Designing a Minibinder against Cas2

The target was the CRISPR-associated endoribonuclease Cas2 from Myxococcota, possibly a single domain of it.

Target sequence: MPEPRHWHLVVYDVSEPKALRKVHKVLSAWGKPVQYSVFRVRGTARELARLRFELTGLIAPTDRLMVIRLCPDCATRVTVQGNDLTPLDLEPPPFRIV

Its site was a largely hydrophobic β-sheet surface with an exposed edge strand, bordered by loops and helices. The binder was an 89-residue miniprotein.

Starting sequence: MKIDVRFDDDARMVYDEDAGILTVDQTIGGRRIRTTEPASPLEFLATRGRLPMEAVKRNAPNPPRVMDADITRDADGRLTLEARPVDPQ

The predicted pose of the binder on its target:
């Protein structure tokens, strides 16, 4: 059976400049940067476990790494609950993006 | 350890996927401010990706060095994060 693929965000907090460059170089082979210290990576759980293992070997004990798996709905749809501040409009409909 | 981080506790965000537009309503100093900007779904989630890291650092007394996390939807449709440490080294 093929393993499911998910989008992931790989978030890191790495202070030593040489380690930071190595982390960035590894991640660039796996995915694309989205902003400072955050990459998007698509893969299976096994592929992301290998990536996590490799990155862990590059970072110091005081550095941090988080691999965030996104459910399929989370990568393509976002629903936010709350009150509208616009005085002339009541509450806008909640966005449930299908 | 599971750390439950909620987005948007003090801000309201609405993402229109068809238009690719993120709207943010915030309360700042007793005034509510609405901003609207283009964003892809992944850009929206990536912008918020640092918030989960900072939330774990703030709320866990000894945050793990390496974590796995899942972003899912709760019953109200809000994005939630559950983080857990990778086994100790």
């Amino acid at each position: 059976m093929p393993e499911p693929r998910h989008w992931h965000l790989v978030v890191y907090d790495v202070s030593e400049p040489k380690a930071l460059r190595k982390v960035h170089k590894v991640l660039s082979a796996w995915g694309k940067p989205v902003q400072y210290s955050v990459f998007r990576v698509r893969g299976t759980a096994r592929e992301l476990a290998r990536l996590r293992f490799e990155l862990t070997g590059l970072i110091a004990p005081t550095d941090r790494l988080m691999v965030i798996r996104l459910c399929p709905d989370c990568a393509t749809r976002v629903t936010v609950q709350g009150n509208d501040l616009t005085p002339l409009d009541l509450e806008p409909p909640p966005f449930r993006i299908v | 350890m599971k750390i439950d981080v909620r987005f948007d506790d003090d801000a309201r965000m609405v993402y229109d996927e068809d238009a690719g537009i993120l709207t943010v309503d915030q309360t700042i100093g007793g005034r509510r401010i609405r901003t609207t900007e283009p964003a892809s779904p992944l850009e929206f989630l990536a912008t918020r990706g640092r918030l989960p890291m900072e939330a774990v650092k703030r709320n866990a007394p000894n945050p793990p060095r390496v974590m796995d996390a899942d972003i899912t939807r709760d019953a109200d449709g809000r994005l939630t994060l559950e983080a857990r440490p990778v086994d100790p080294q």

Structures and outcomes alike were predictions, with no affinity measurements behind them. In the starting model, binder strand 5 paired with the target's edge strand, while binder helix 1 lay across the sheet. Each design added substitutions to the running best, initially the starting sequence, and was compared with it.

1. With p.Met53Leu + p.Leu79Met, the binder was predicted to bind much as before. In helix 1, Leu53 kept methionine's packing on target Val11, Arg64 and Met66, trading Leu65 for Tyr12. In strand 6, Met79 still met target Cys74. These similar hydrophobic side chains seemed interchangeable, and the starting design stayed in place.

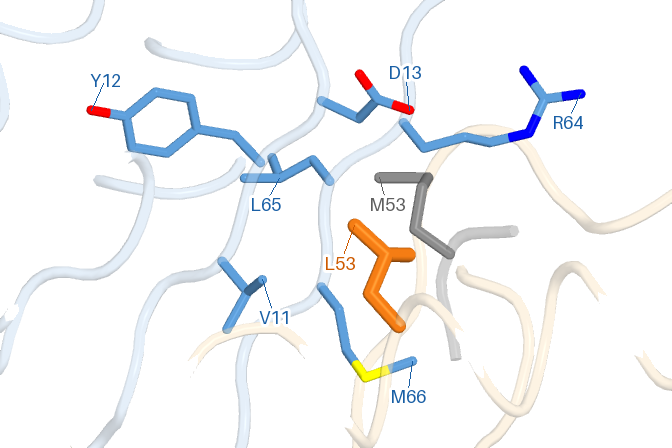
Close-up of p.Met53Leu near target Val11, Tyr12, Arg64 and Met66, with the old side chain gray, the new one orange and target residues blue. Only one of the repeated predictions is pictured each time, with dashes for its possible hydrogen bonds; the discussion ignores those that don't recur across predictions.

2. Due to p.Asp68Lys + p.Ala69Gly, the predicted interaction was severely undermined. In strand 5, Asp68 had formed a salt bridge with target Arg52, and Ala69 had packed on target Met66 and Ile68. The variant could not be placed reliably and was dropped. Lysine facing arginine suggested charge repulsion, though neither substitution was isolated.

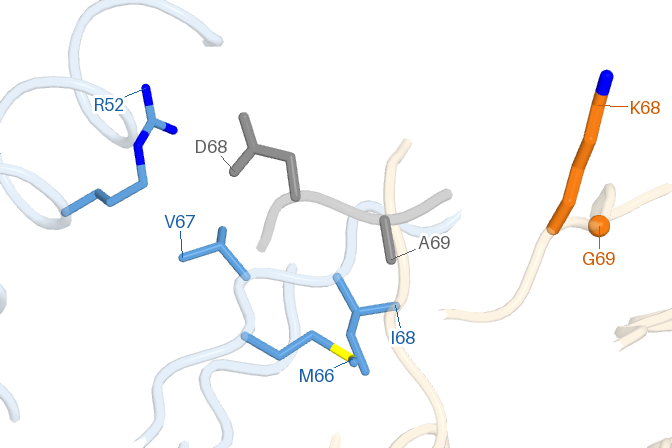
Close-up of p.Asp68Lys + p.Ala69Gly laid onto the earlier pose, with target Arg52, Met66, Val67 and Ile68.

3. For p.Gly49Ala + p.Val56Phe, the prediction was an improvement on the running best. In helix 1, position 49 only grazed target Val11 and Ile68 before and after, and position 56 made no lasting contact. As the pose shifted, binder Glu43 gained a backbone hydrogen bond to target Gln35, while binder Leu45 left target Leu70. Alanine may have steadied the helix. Both substitutions were carried forward.

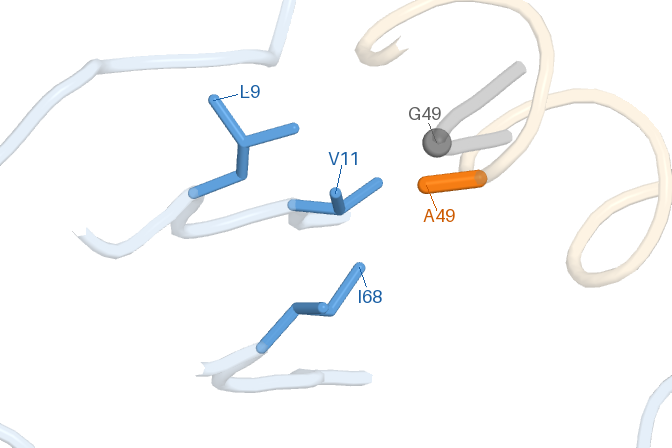
Close-up of p.Gly49Ala with target Leu9, Val11 and Ile68.

4. The computed verdict on p.Ala46Met + p.Arg73Gly was a large loss in affinity. Ala46 in helix 1 had nestled against target Val34, Gln35 and Val38, and Arg73 in strand 5 had hydrogen-bonded to the backbone of target Asp73 and Arg77. No dependable pose emerged, and the pair was discarded. Crowding by methionine, loss of arginine's bonds, or both could have been responsible.

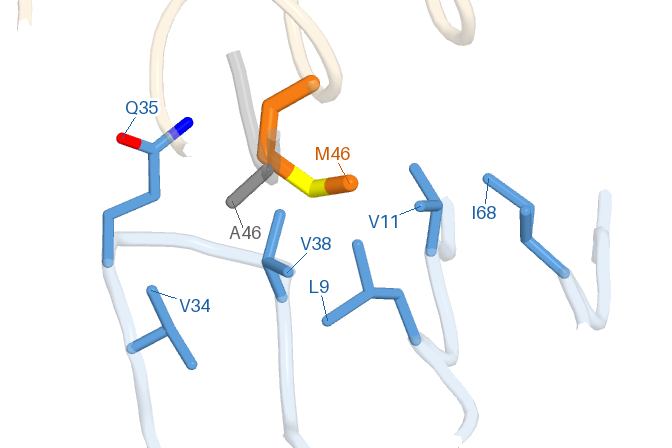
Close-up of p.Ala46Met with target Val34, Gln35 and Val38.

5. Swapping in p.Glu17Val + p.Asn59Val gave a weaker predicted binder. Loop residue Glu17 had packed on target Val78 and hydrogen-bonded to its backbone, whereas valine, whose side chain cannot make that bond, only brushed it. Position 59 in helix 1 stayed clear of the target. Binder Leu42 gained target Leu9, but binder Ala46 lost target Val34. Neither substitution was kept.

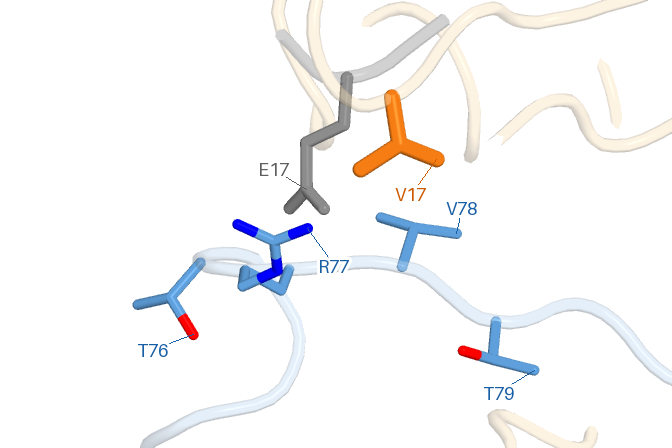
Close-up of p.Glu17Val with target Arg77, Val78 and Thr79.

6. The pair p.Met67Leu + p.Ala83Val yielded a binder expected to grip less firmly. Leu67 preserved strand 5's backbone bonds to target Leu65 and Val67 and its packing on Met66, while position 83 in strand 6 remained out of contact. The setback may have been indirect, since the shifted pose cost binder Arg50 its bond to target Gln35 and loosened packing at binder positions 68 and 69. The running best stood.

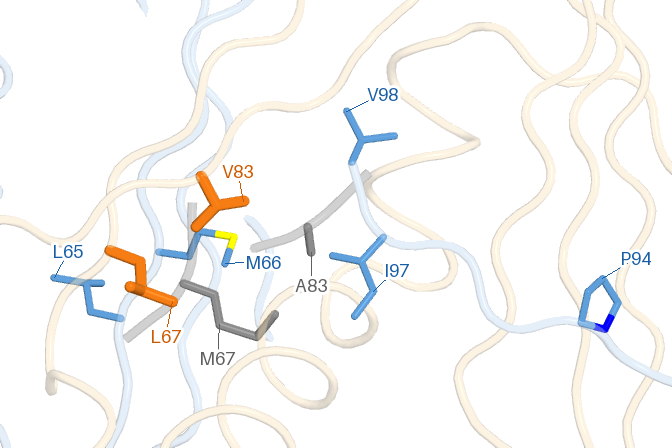
Close-up of p.Met67Leu + p.Ala83Val with target Leu65, Met66, Pro94 and Ile97.

7. With p.Phe7Ile + p.Arg50Ala, the binder was predicted to bind less avidly. Position 7 in strand 1 lost only a glancing contact. Arg50 in helix 1 had hydrogen-bonded to target Gln35, whereas alanine merely grazed target Val11. Binder Glu43 and Ala46 also lost their holds on target Gln35 and Val34 respectively, suggesting that arginine had helped seat the helix. The pair was rejected.

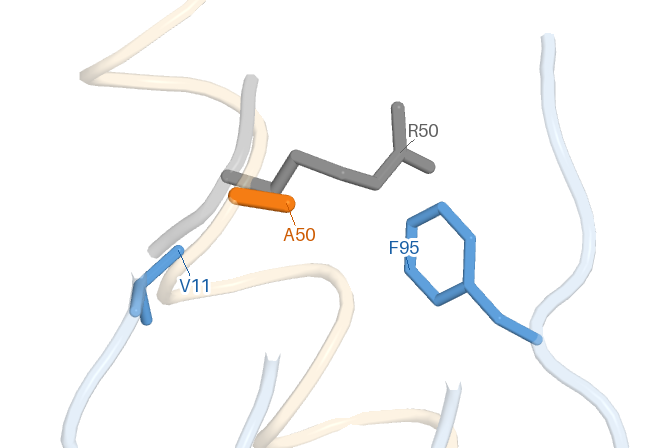
Close-up of p.Arg50Ala, the old binder laid onto the new pose, with target Val11 and Phe95.

8. Due to p.Ala69Gly + p.Arg78Lys, the modelled interaction was reinforced. Gly69 gave up alanine's packing but retained the backbone bonds to target Val67 and Arg69. In strand 6, Lys78 lost a faint contact with target Asp84. These contacts did not explain the gain, but glycine's acceptance here pointed to Lys68 as the likelier problem in design 2. Both substitutions were carried forward.

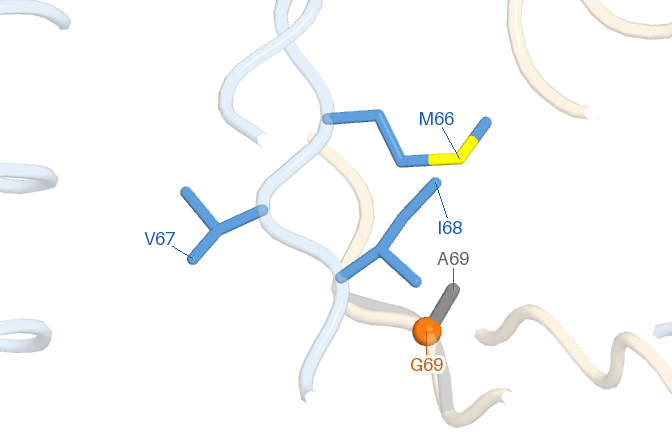
Close-up of p.Ala69Gly with target Met66, Val67 and Ile68.

9. For p.Phe56His, the prediction was an advance on the running best. Phenylalanine had made no stable target contact from helix 1, and the more polar histidine only skimmed target Ile97. The pose shifted, and binder Val86 left target Arg52. Although the contacts offered no clear reason for the gain, His56 was retained.

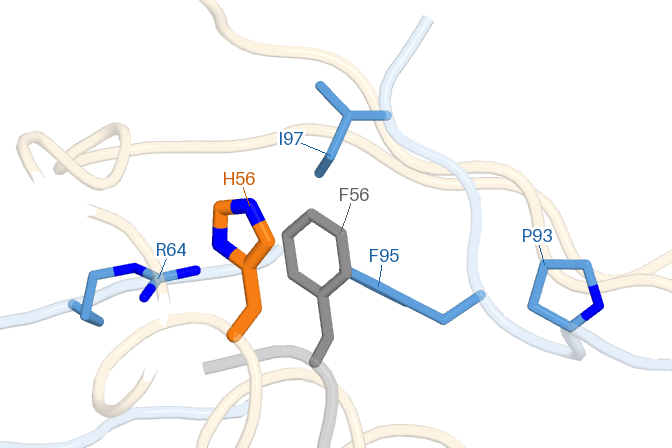
Close-up of p.Phe56His with target Arg64, Pro93, Phe95 and Ile97.

10. The computed verdict on p.Met53Val + p.Gly77Arg was a loss in affinity. Met53 had reached target Val11, Tyr12, Arg64 and Met66, but valine kept only Met66, probably because it was too short. Arg77 in strand 6 newly packed on target Pro87, and binder Leu45 and Val86 gained packing too, apparently without making up the difference. The pair was set aside.

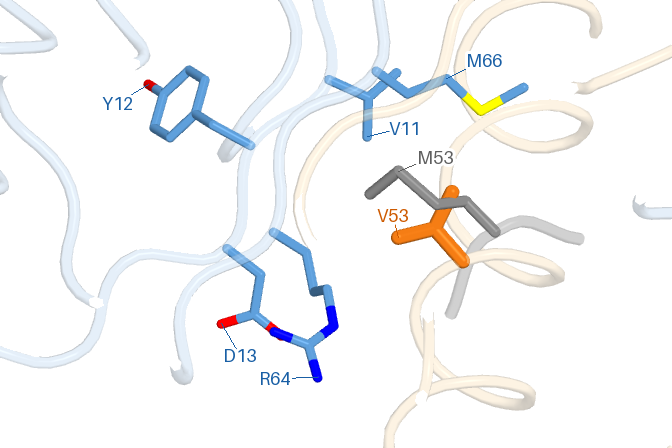
Close-up of p.Met53Val with target Val11, Tyr12, Arg64 and Met66.

11. Swapping in p.Val66Leu left predicted binding about level with the running best. In strand 5, leucine still packed on target Leu65 and exchanged target Arg52 for Thr56. The position appeared to have room for a larger aliphatic side chain without rewarding it, so Val66 remained.

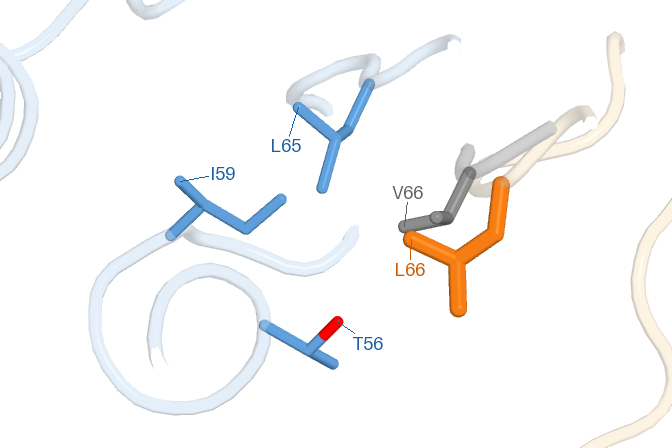
Close-up of p.Val66Leu, the old binder laid onto the new pose, with target Thr56, Ile59 and Leu65.

12. The pair p.Met53Gln + p.Met67Phe yielded a binder expected to hold the target less firmly. Like valine, Gln53 kept only target Met66, suggesting that length without hydrophobicity was insufficient. Phe67 preserved the strand pairing and its own packing on Met66, although it could not be cleared of blame. Binder Ala46 and Arg50 lost packing on target Val34 and Val38 respectively. Both methionines stayed.

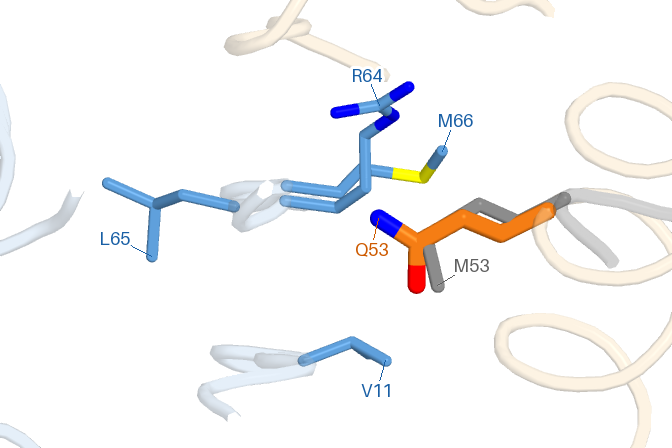
Close-up of p.Met53Gln, the old binder laid onto the new pose, with target Val11, Arg64, Leu65 and Met66.

13. With p.Glu43Lys + p.Asp68Gly, the binder was predicted to bind more weakly. Lys43 in helix 1 kept the backbone bond to target Gln35 but lost packing on Val34. Gly68 forfeited the salt bridge to target Arg52 and hardly reached Val67. Together with design 2, this suggested that position 68 needed an acid. Neither substitution was adopted.

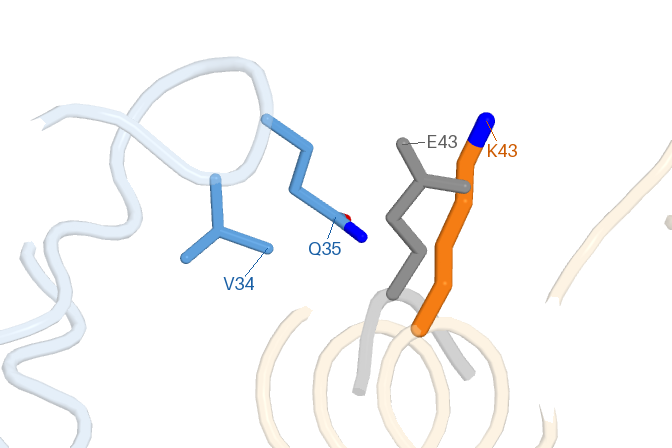
Close-up of p.Glu43Lys with target Val34 and Gln35.

14. Due to p.Val66Ala + p.Leu81Tyr, the modelled interaction changed little in strength. Ala66 lost packing on target Arg52 and only grazed Leu65. In strand 6, Tyr81 kept target Ile68 but lost Phe95. New packing by binder Met1 on target Thr79, and by binder Ile3 and Tyr15 on target Val78, may have compensated. The running best was unchanged.

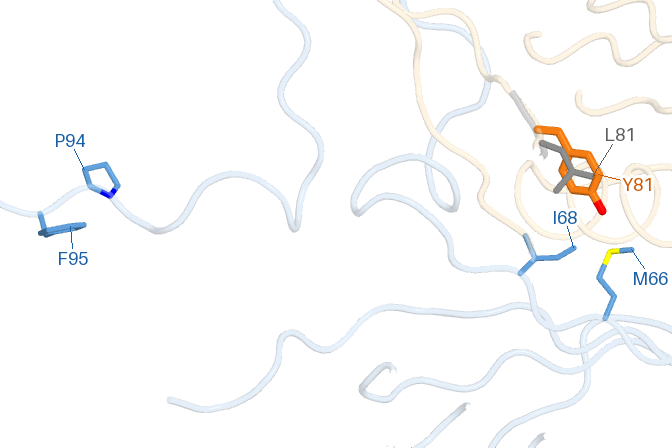
Close-up of p.Leu81Tyr with target Met66, Ile68, Pro94 and Phe95.

15. For p.His56Asn, the prediction was no real change from the running best. Asparagine lost histidine's light touch on target Ile97, which seemed to matter little. Elsewhere, binder Lys57 and Val86 gained packing on target Asp13 and Arg52 respectively, while binder Ile71 left target Cys74. His56 stayed.

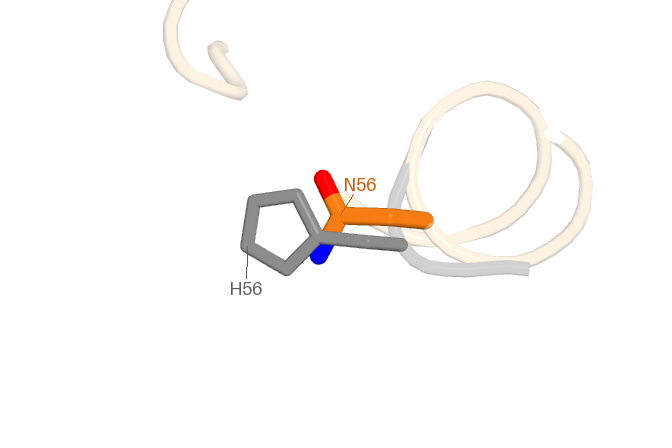
Close-up of p.His56Asn, the old binder laid onto the new pose, with no target residue near enough to draw.

16. The computed verdict on p.Pro52His + p.Asp68Glu was a gain in affinity. In helix 1, His52 exchanged proline's packing on target Phe95 for a slight contact with Met66, while Glu68 maintained the salt bridge to target Arg52. Binder Val86 regained that arginine, though binder Arg50 and Leu81 lost some packing. Removing a helical proline or lengthening the acid might have helped. Both substitutions were carried forward.

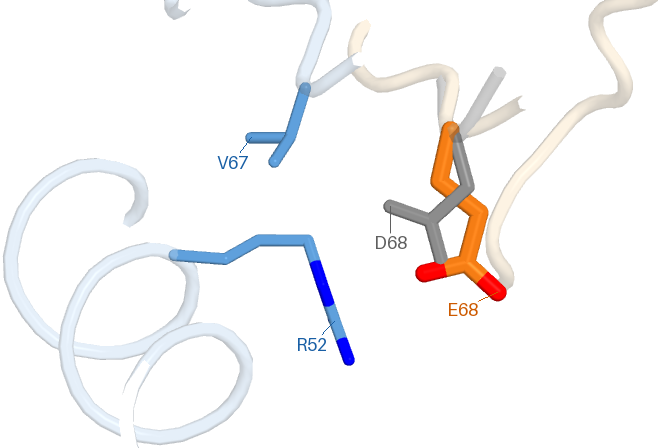
Close-up of p.Asp68Glu with target Arg52 and Val67.

17. Swapping in p.Glu43Asp gave a weaker predicted binder. The shorter acid kept the backbone bond to target Gln35, so the position's own contacts did not account for the decline. Binder Arg50 lost packing on target Val11, while binder Leu81 recovered target Ile68. The running best kept Glu43.

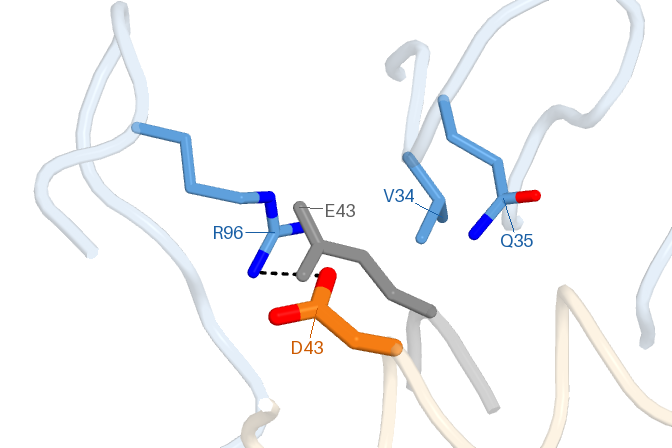
Close-up of p.Glu43Asp with target Val34, Gln35 and Arg96.

18. The pair p.Glu43Asp + p.His56Val yielded a binder expected to grip more firmly. Asp43 again bonded to target Gln35 through the backbone, neither residue at position 56 held a target contact, and binder Leu45 regained target Leu70. Only Val56 separated this design from design 17, so valine made the difference in this background, perhaps by influencing how helix 1 sat. Both substitutions were kept.

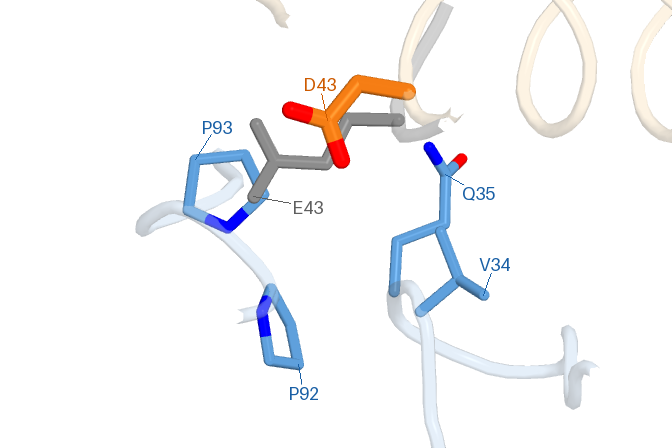
Close-up of p.Glu43Asp with target Val34, Gln35, Pro92 and Pro93.

Design 18 was the overall best, with a confidently modelled interface and far better predicted binding than the start. It carried p.Glu43Asp + p.Gly49Ala + p.Pro52His + p.Asp68Glu + p.Ala69Gly + p.Arg78Lys, with position 56 back at its original valine.

Final sequence: MKIDVRFDDDARMVYDEDAGILTVDQTIGGRRIRTTEPASPLDFLATRARLHMEAVKRNAPNPPRVMEGDITRDADGKLTLEARPVDPQ

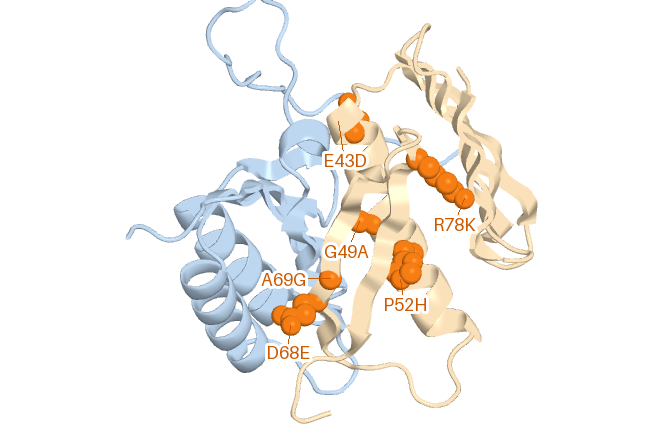
The whole final complex, with the target pale blue, the binder pale orange and side chains that differ from the start as orange spheres.

The predictions favored a binder that extended the target's sheet, with binder Arg65, Met67, Gly69 and Ile71 pairing through their backbones along target Leu65 to Cys71. Beside that pairing, they favored an acid at binder position 68 facing target Arg52 and tolerated several aliphatic sizes at 66. Binder Asp70 and Lys57, never varied, supplied salt bridges to target Arg69 and Asp13.

On helix 1, the predictions favored a long hydrophobic side chain, methionine or leucine, at 53 against target Val11 and Met66, a small one at 46 against target Val34 and Val38, and arginine at 50 to hydrogen-bond with target Gln35. Positions 43 and 56 were best judged together, in context.

The predictions argued against lysine or glycine at binder position 68, valine or glutamine at 53, bulk at 46, replacing Met67, and removing the hydrogen-bonding side chains at 17, 50 and 73. Each of those warnings came from paired substitutions, so the blame assigned to any one position remained an inference.